The target is a Rieske domain-containing protein from Chlorella.

Target sequence: MIAASLRPSPVCAGSRPSRRTSLRVQAVWTGTGVKDFDLGSAGGKKVVEIGGQRILLATANGEVKAVSNKCPHLGLPLVGKTALLQGEVANGCVTCPAHGSKFDLSTGEPVGEWIPKMPSLPFVGKIGDTPKPLPTFEARVGASGEIEVNV

Starting minibinder sequence: QVRREFRRAAKLAIRLLREKGMNKEADFIEAMADEVIDIYDEDSEDDRKIYVYITEYLEQIIEYLEANQ

This is the structural model for those sequences.
């Protein structure tokens, strides 16, 4: 059946995870099990799992935002289970607790200094020193008050 | 196995950090290592890459700490 999706890799009109392609053709609205009101009671941030992806739900400027909970630097969680792993959500941004990279919750773009808490090695540069955006997803509040994410 | 290598690197980094009195940093690495092991499946190709990346980071920390005794 490969001929039917001619682009030779499965990379394709269809099931590609490319930001541009995935956003338009493969995403579906999925309920998170989290209500908008309950997100506010949880301190404005909560991690849910949808289709094997860990999604951070966060409140920014009175709106619900959804981003990957995987920091694009090294894959460390932005919001983890313990107090030490709680990335700060403030001013429309989330800050990774590991190395301090900050991301705009609406655009996913890195803001400010990249990995400011990572030690600089004089002979060898910082690993992952190239800024990378945080994947974002559309979010909405459904009729029941449940937050839905387009993944 | 990438998970075993990750655990070994994390343990060494934690020990070196504590020896230098950097206990907040050591506590963070300990918590992070526990969560990484809980979250990421070493049988997943993508998750193995995360283990490798974080292990490489830990090894750079170790190298830095050993050079600055």
């Amino acid at each position: 059946m490969i001929a039917a999706s001619l682009r030779p890799s499965p990379v394709c009109a269809g099931s590609r995870p490319s930001r541009r392609t995935s956003l338009r053709v493969q995403a579906v609205w999925t309920g998170t099990g989290v209500k908008d009101f309950d997100l506010g009671s949880a301190g404005g941030k909560k991690v849910v799992e949808i289709g094997g992806q860990r999604i951070l739900l966060a409140t920014a400027n009175g709106e619900v935002k959804a981003v990957s909970n995987k920091c694009p630097h090294l894959g460390l969680p932005l919001v983890g289970k313990t107090a030490l792993l709680q990335g700060e959500v403030a001013n429309g941004c989330v800050t990774c607790p590991a190395h301090g990279s900050k991301f705009d919750l609406s655009t996913g773009e890195p803001v400010g200094e990249w990995i400011p808490k990572m030690p600089s090695l004089p002979f060898v540069g910082k690993i992952g020193d190239t800024p990378k955006p945080l994947p974002t997803f559309e979010a909405r509040v459904g009729a029941s008050g449940e937050i839905e994410v387009n993944v | 196995q990438v998970r075993r290598e990750f655990r070994r690197a994390a343990k060494l980094a934690i020990r070196l950090l504590r020896e230098k009195g950097m206990n907040k940093e050591a506590d963070f690495i300990e918590a992070m290592a526990d969560e990484v092991i809980d979250i990421y499946d070493e049988d997943s190709e993508d998750d193995r890459k995360i283990y490798v990346y974080i292990t490489e980071y830990l090894e750079q920390i170790i190298e830095y700490l050993e050079a600055n005794q």

All structures and binding effects described here are inferred by computation, and none has been observed in an experiment.

The first mutant combines I39Q and E56L. In the starting binder, I39 on helix 2 rests against target R54, and E56 on helix 3 against target I127. The pair ranks far worse, so the starting design remains the current lead. No reliable bound structure emerges. Glutamine may be a poorer partner for the hydrocarbon part of R54, but either mutation could be responsible.

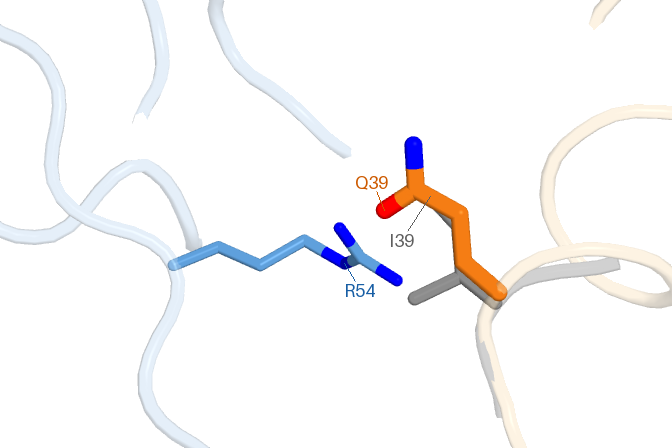
I39Q beside target R54, with the old side chain in gray, the new one in orange and the target's residues in blue. These views use one predicted model apiece and draw its polar contacts as dashes; the text counts only contacts that most of the models share.

D27Q and Y64A come next: binder D27 only grazes target L84, while Y64, late in helix 3, lies against target L121. This mutant is predicted to bind worse and is set aside. Its placement on the target is uncertain. Losing the ring against a leucine is a plausible cause, though the charge removed at position 27 may also matter.

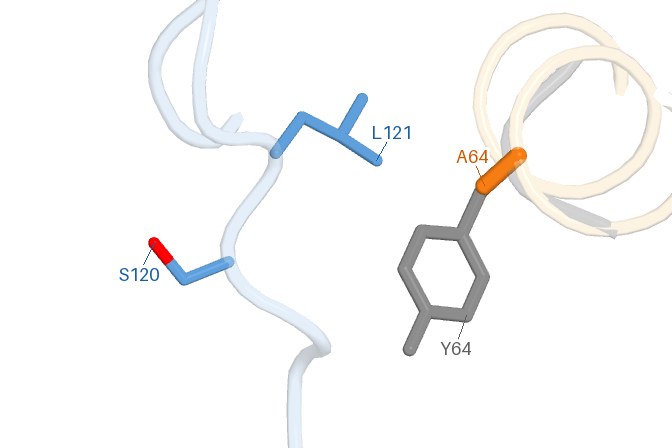
Y64A laid onto the earlier design's pose, with target S120 and L121.

E35F replaces a helix 2 glutamate that sits among target P77, G80, K81 and L85 and hydrogen-bonds to the K81 backbone. It ranks far worse than the current lead and cannot be placed with confidence. A phenylalanine side chain makes no such hydrogen bond, and its ring probably fits poorly against this loop.

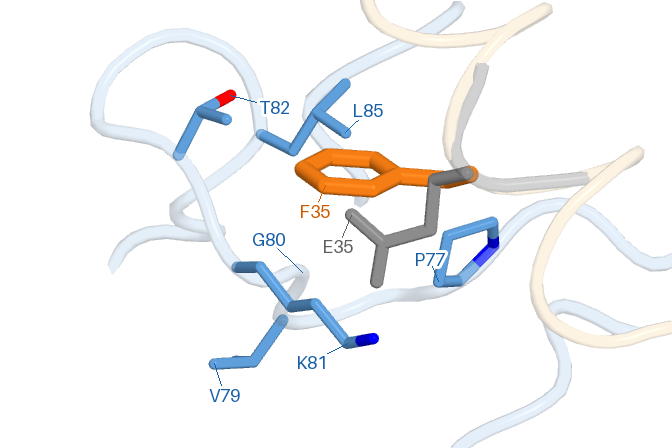
E35F laid onto the earlier design's pose, with target P77, V79, G80, K81, T82 and L85.

Y53D puts a short acidic side chain on helix 3, where the tyrosine leans on target L74. The mutant ranks better and becomes the current lead. D53 hardly reaches L74, and binder F28 loses its contact with target L84, so the contacts do not explain the gain. The ring at position 53 appears to be dispensable.

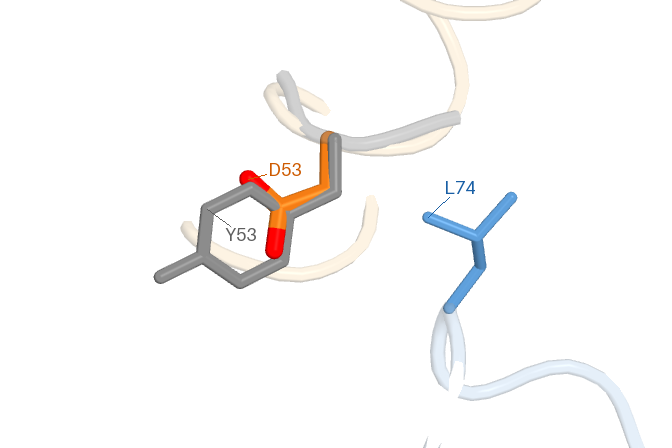
Y53D beside target L74.

At the neighboring binder position, I54V trims one carbon from a side chain that touches target L76. It is predicted to bind better and is carried forward with Y53D. Valine keeps the L76 contact, while binder F28 regains target L84 and binder I39 adds a backbone hydrogen bond to target R54. The smaller hydrophobic residue may let the helices settle more comfortably on the target.

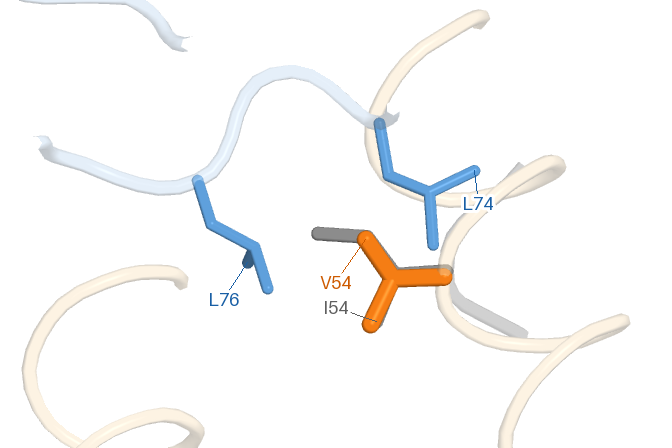
I54V with target L74 and L76.

F28K and V54T make two hydrophobic binder positions more polar. F28 on helix 2 covers target L84, L85, P97 and A98, and V54 meets target L76. Together they rank far worse, with no dependable model of the complex. A charge and a hydroxyl would both give up water for little return on these nonpolar surfaces, although their effects cannot be separated.

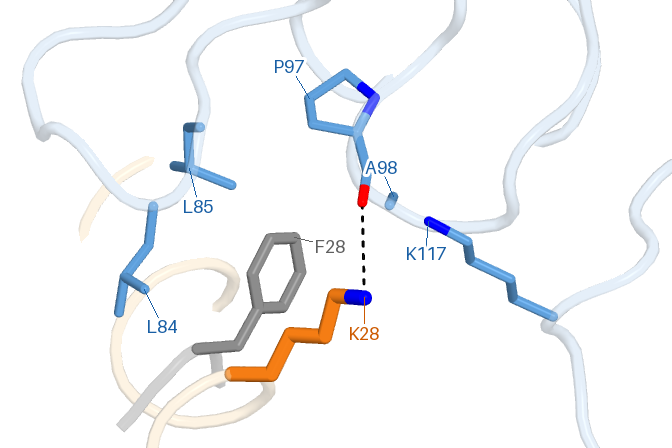
F28K with target L84, L85, P97, A98 and K117.

F28W enlarges the ring over that same patch, and the accompanying Y64V shortens a binder residue that now touches target L121 and P122. The result ranks worse than the current lead. W28 keeps the phenylalanine's partners and hydrogen-bonds to the backbone of target L84, but V64 only brushes target F123, and binder I39 loses its backbone bond to target R54. Lost packing at position 64 may outweigh the new bond, or tryptophan may itself be too bulky.

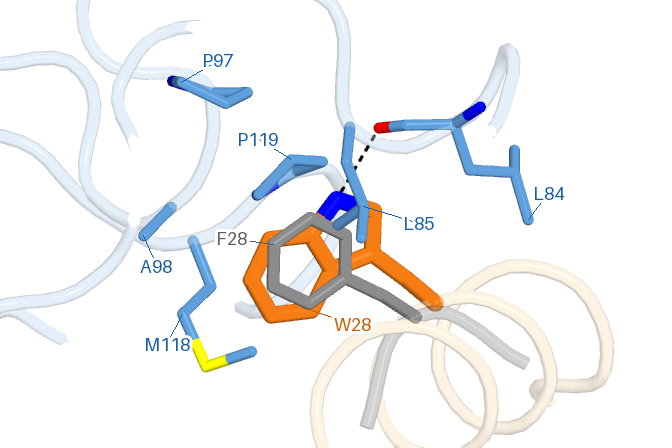
F28W with target L84, L85, P97, A98, M118 and P119.

M32F changes the helix 2 methionine that reaches target L76. This mutant is predicted to bind far worse, and no convincing bound arrangement is found. A rigid ring probably cannot follow the path that the slender, flexible methionine takes to the target.

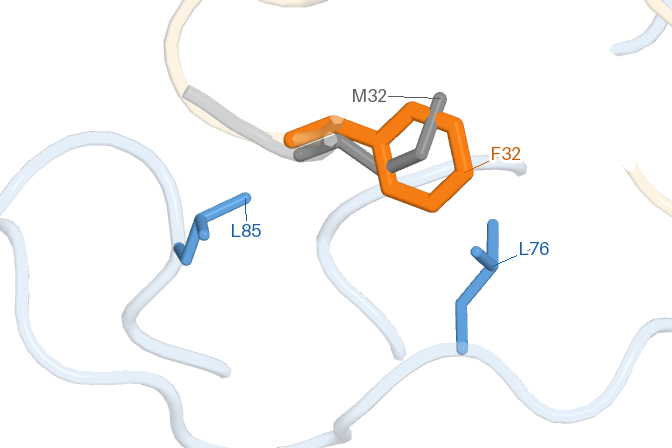
M32F with target L76 and L85.

M32I puts a branched aliphatic residue in place of the same methionine, again opposite target L76. It ranks worse, so methionine stays. Isoleucine still touches L76, which suggests that hydrophobic contact alone is not enough and that reach or flexibility also counts here.

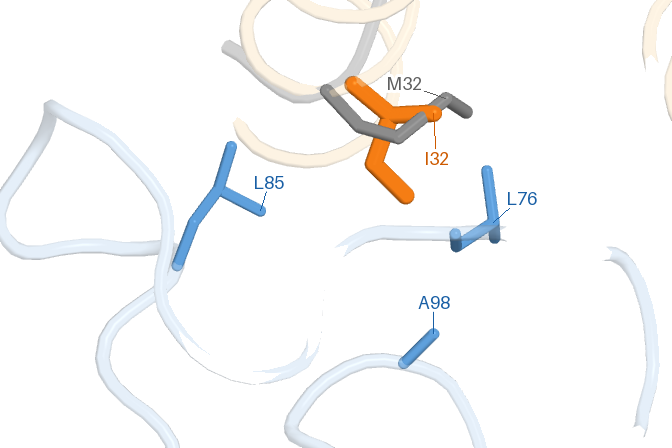
M32I with target L76, L85 and A98.

F28V, on its own, removes the binder ring that covers target L84, L85, P97 and A98. The mutant ranks far worse. Valine only skims L84 and L85 and no longer reaches P97 or A98, although binder M32 picks up A98. Valine is probably too short for this patch, and its branching next to the backbone is also less suited to a helix.

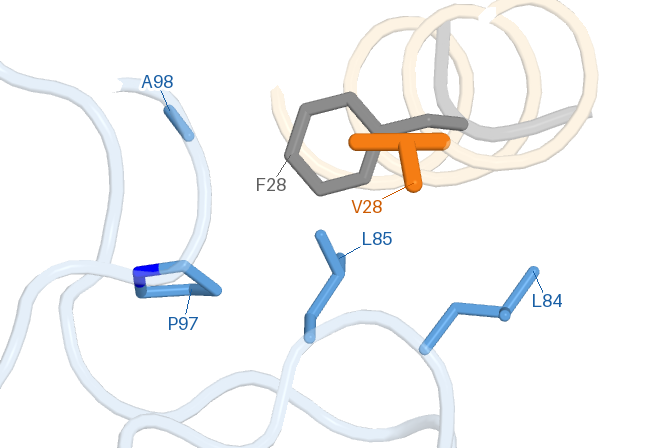
F28V with target L84, L85, P97 and A98.

E35K reverses the charge of the binder glutamate that lies against target P77, G80, K81 and L85 and bonds to the K81 backbone. Predicted binding is far worse, and the binder has no well-defined position. Lysine cannot accept a hydrogen bond as glutamate does, and it brings positive charge near K81. Taken with E35F, this points to a need for the carboxylate.

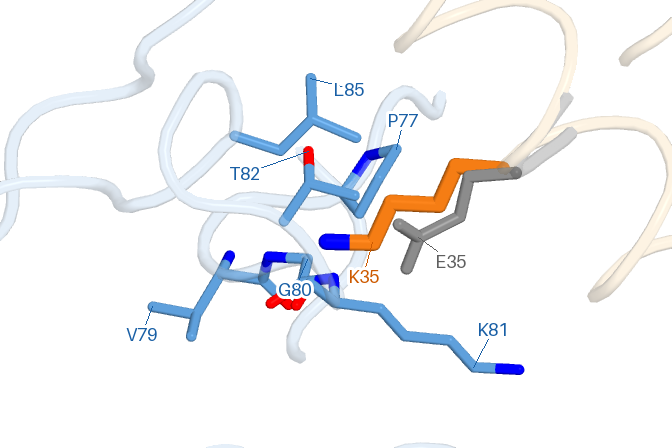
E35K laid onto the earlier design's pose, with target P77, V79, G80, K81, T82 and L85.

Y57D alters a helix 3 tyrosine that nestles against target L74, H99 and M118 and hydrogen-bonds to H99. It ranks far worse than the current lead, leaving no trustworthy structure to inspect. Aspartate likely lacks both the reach to H99 and the nonpolar surface to cover L74 and M118.

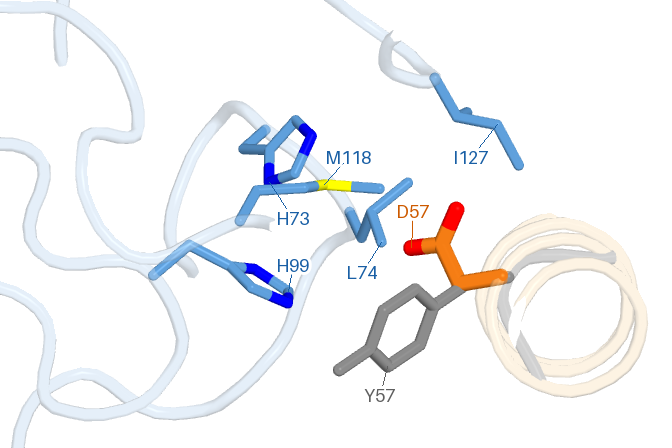
Y57D laid onto the earlier design's pose, with target H73, L74, H99, M118 and I127.

Y57P exchanges the same tyrosine, the partner of target L74, H99 and M118, for proline. This too is predicted to bind far worse. Proline touches target M118 and I127 but loses L74 and H99, while binder I39 gains target P77 and gives up its backbone bond to target R54. The missing ring and H99 bond are a likely cause, and proline may also strain helix 3.

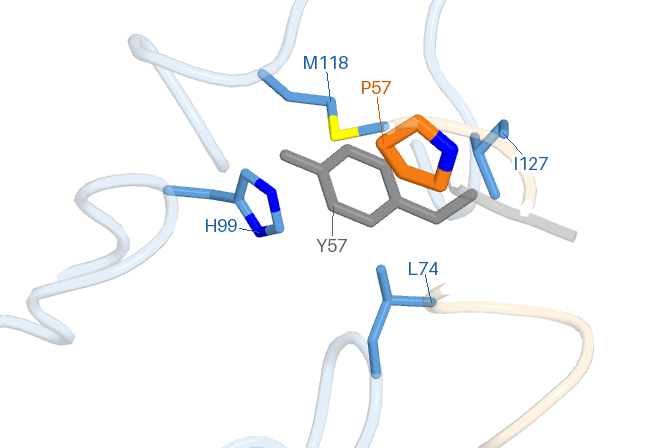
Y57P with target L74, H99, M118 and I127.

I50F and Q60R enlarge two helix 3 residues: I50 contacts target K70 and G75, and Q60 contacts target I127. The combination ranks far worse and yields no reliable complex. A ring may crowd the target backbone around G75, or arginine may sit poorly beside the hydrophobic I127, but neither mutation is tested alone.

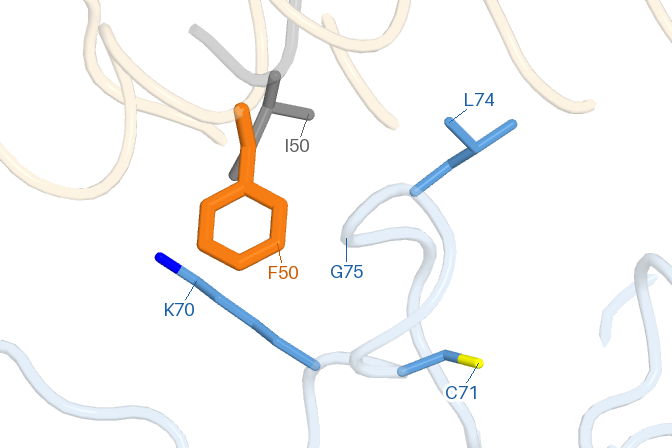
I50F with target K70, C71, L74 and G75.

D38F is paired with Y57F. Binder D38 on helix 2 forms a salt bridge with target K81, and Y57 hydrogen-bonds to target H99 while also touching L74 and M118. The mutant ranks far worse, and its contacts cannot be read with confidence. Neither phenylalanine can make the polar interaction of the residue it replaces, so one or both of those interactions probably matter.

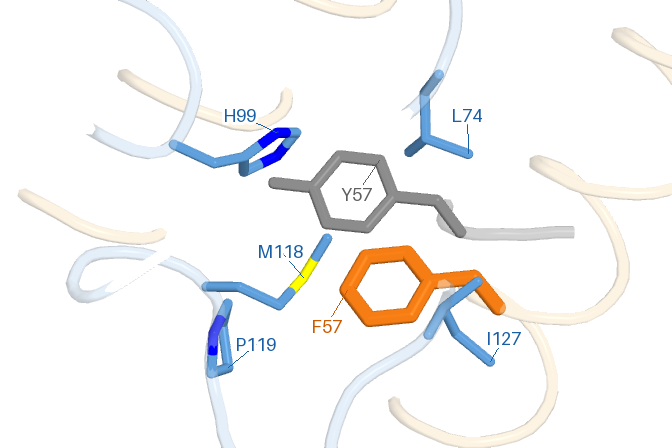
Y57F with target L74, H99, M118, P119 and I127.

I39V shortens the binder isoleucine that lies against target R54 and makes a backbone hydrogen bond to it. The mutant is predicted to bind better, and V39 joins D53 and V54 in the current lead. Valine still touches R54, without the hydrogen bond, and binder D47 gains a salt bridge to target K70. The smaller side chain may allow a shift that brings those charges together.

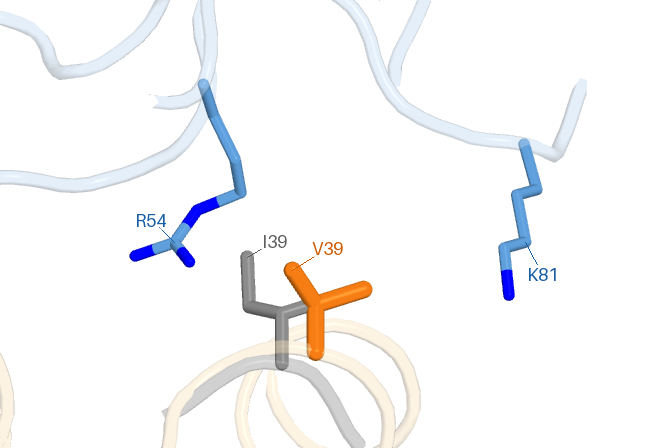
I39V with target R54 and K81.

F28L and I50T change both helices at once. Binder F28 covers target L84, L85, P97 and A98, and I50 touches target K70 and G75. The pair ranks better, and both mutations are kept. L28 retains only A98, but binder M32 spreads onto target P77, L85 and P97. T50 stays against G75 and hydrogen-bonds to K70, while binder E35 loses its packing against target K81 but keeps the backbone bond. The gain could come from the new polar contact, from methionine taking over space left by the ring, or from both.

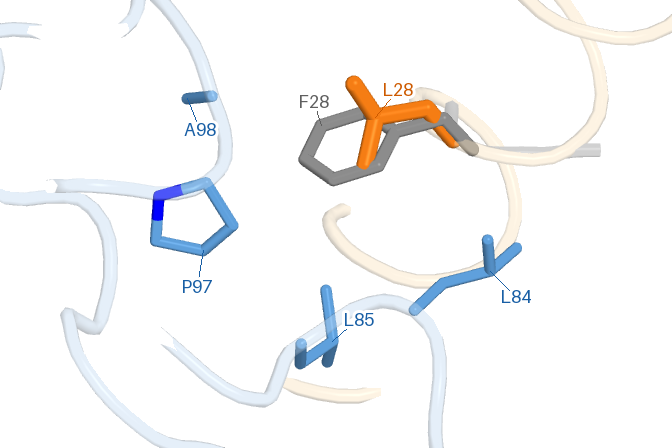
F28L with target L84, L85, P97 and A98.

The best design overall carries F28L, I39V, I50T, Y53D and I54V. It ranks far better than the starting design, and its interface is predicted with confidence.

Final sequence: QVRREFRRAAKLAIRLLREKGMNKEADLIEAMADEVIDVYDEDSEDDRKTYVDVTEYLEQIIEYLEANQ

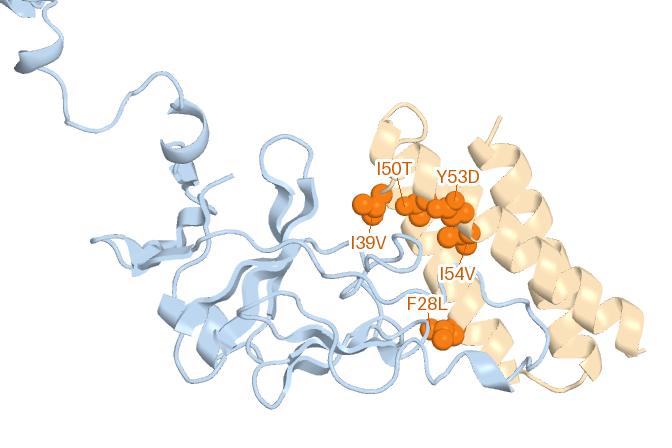
The whole final complex, with the target in pale blue, the binder in pale orange and the side chains that differ from the start as orange spheres.

The predictions favor a binder that lays two helices across the target's loops, with a hydrophobic center of moderately sized side chains. Binder M32 carries much of that center, reaching target L76, P77, L85, P97 and A98, and flexible methionine is preferred to isoleucine or phenylalanine. Valine is preferred to isoleucine at position 54, against target L76. Position 28 appears to need a hydrophobic residue longer than valine, either phenylalanine or, at least alongside T50, leucine.

The best-supported anchors are binder E35, bonded to the backbone of target K81, and binder Y57, bonded to target H99 with its ring against L74 and M118. Around them, the favored design meets the target's basic residues with acidic or polar partners: binder D38 with target K81, binder D47 with target R54 and K70, and binder T50 with target K70. Valine suits position 39 beside target R54, and aspartate is preferred to tyrosine at 53. Binder Y40, bonded to the backbone of target G75, is never varied, and binder Y64, on target L121 and P122, looks worth keeping, though it is only changed in pairs.

The predictions argue against a ring or a positive charge at binder position 35, a ring or early branching at 32, valine at 28, and loss of the tyrosine ring at 57. Less certainly, because the evidence comes from paired mutations, they also disfavor polar residues at 28 and 54, added bulk at 50 and 60, and removal of the acid at 38.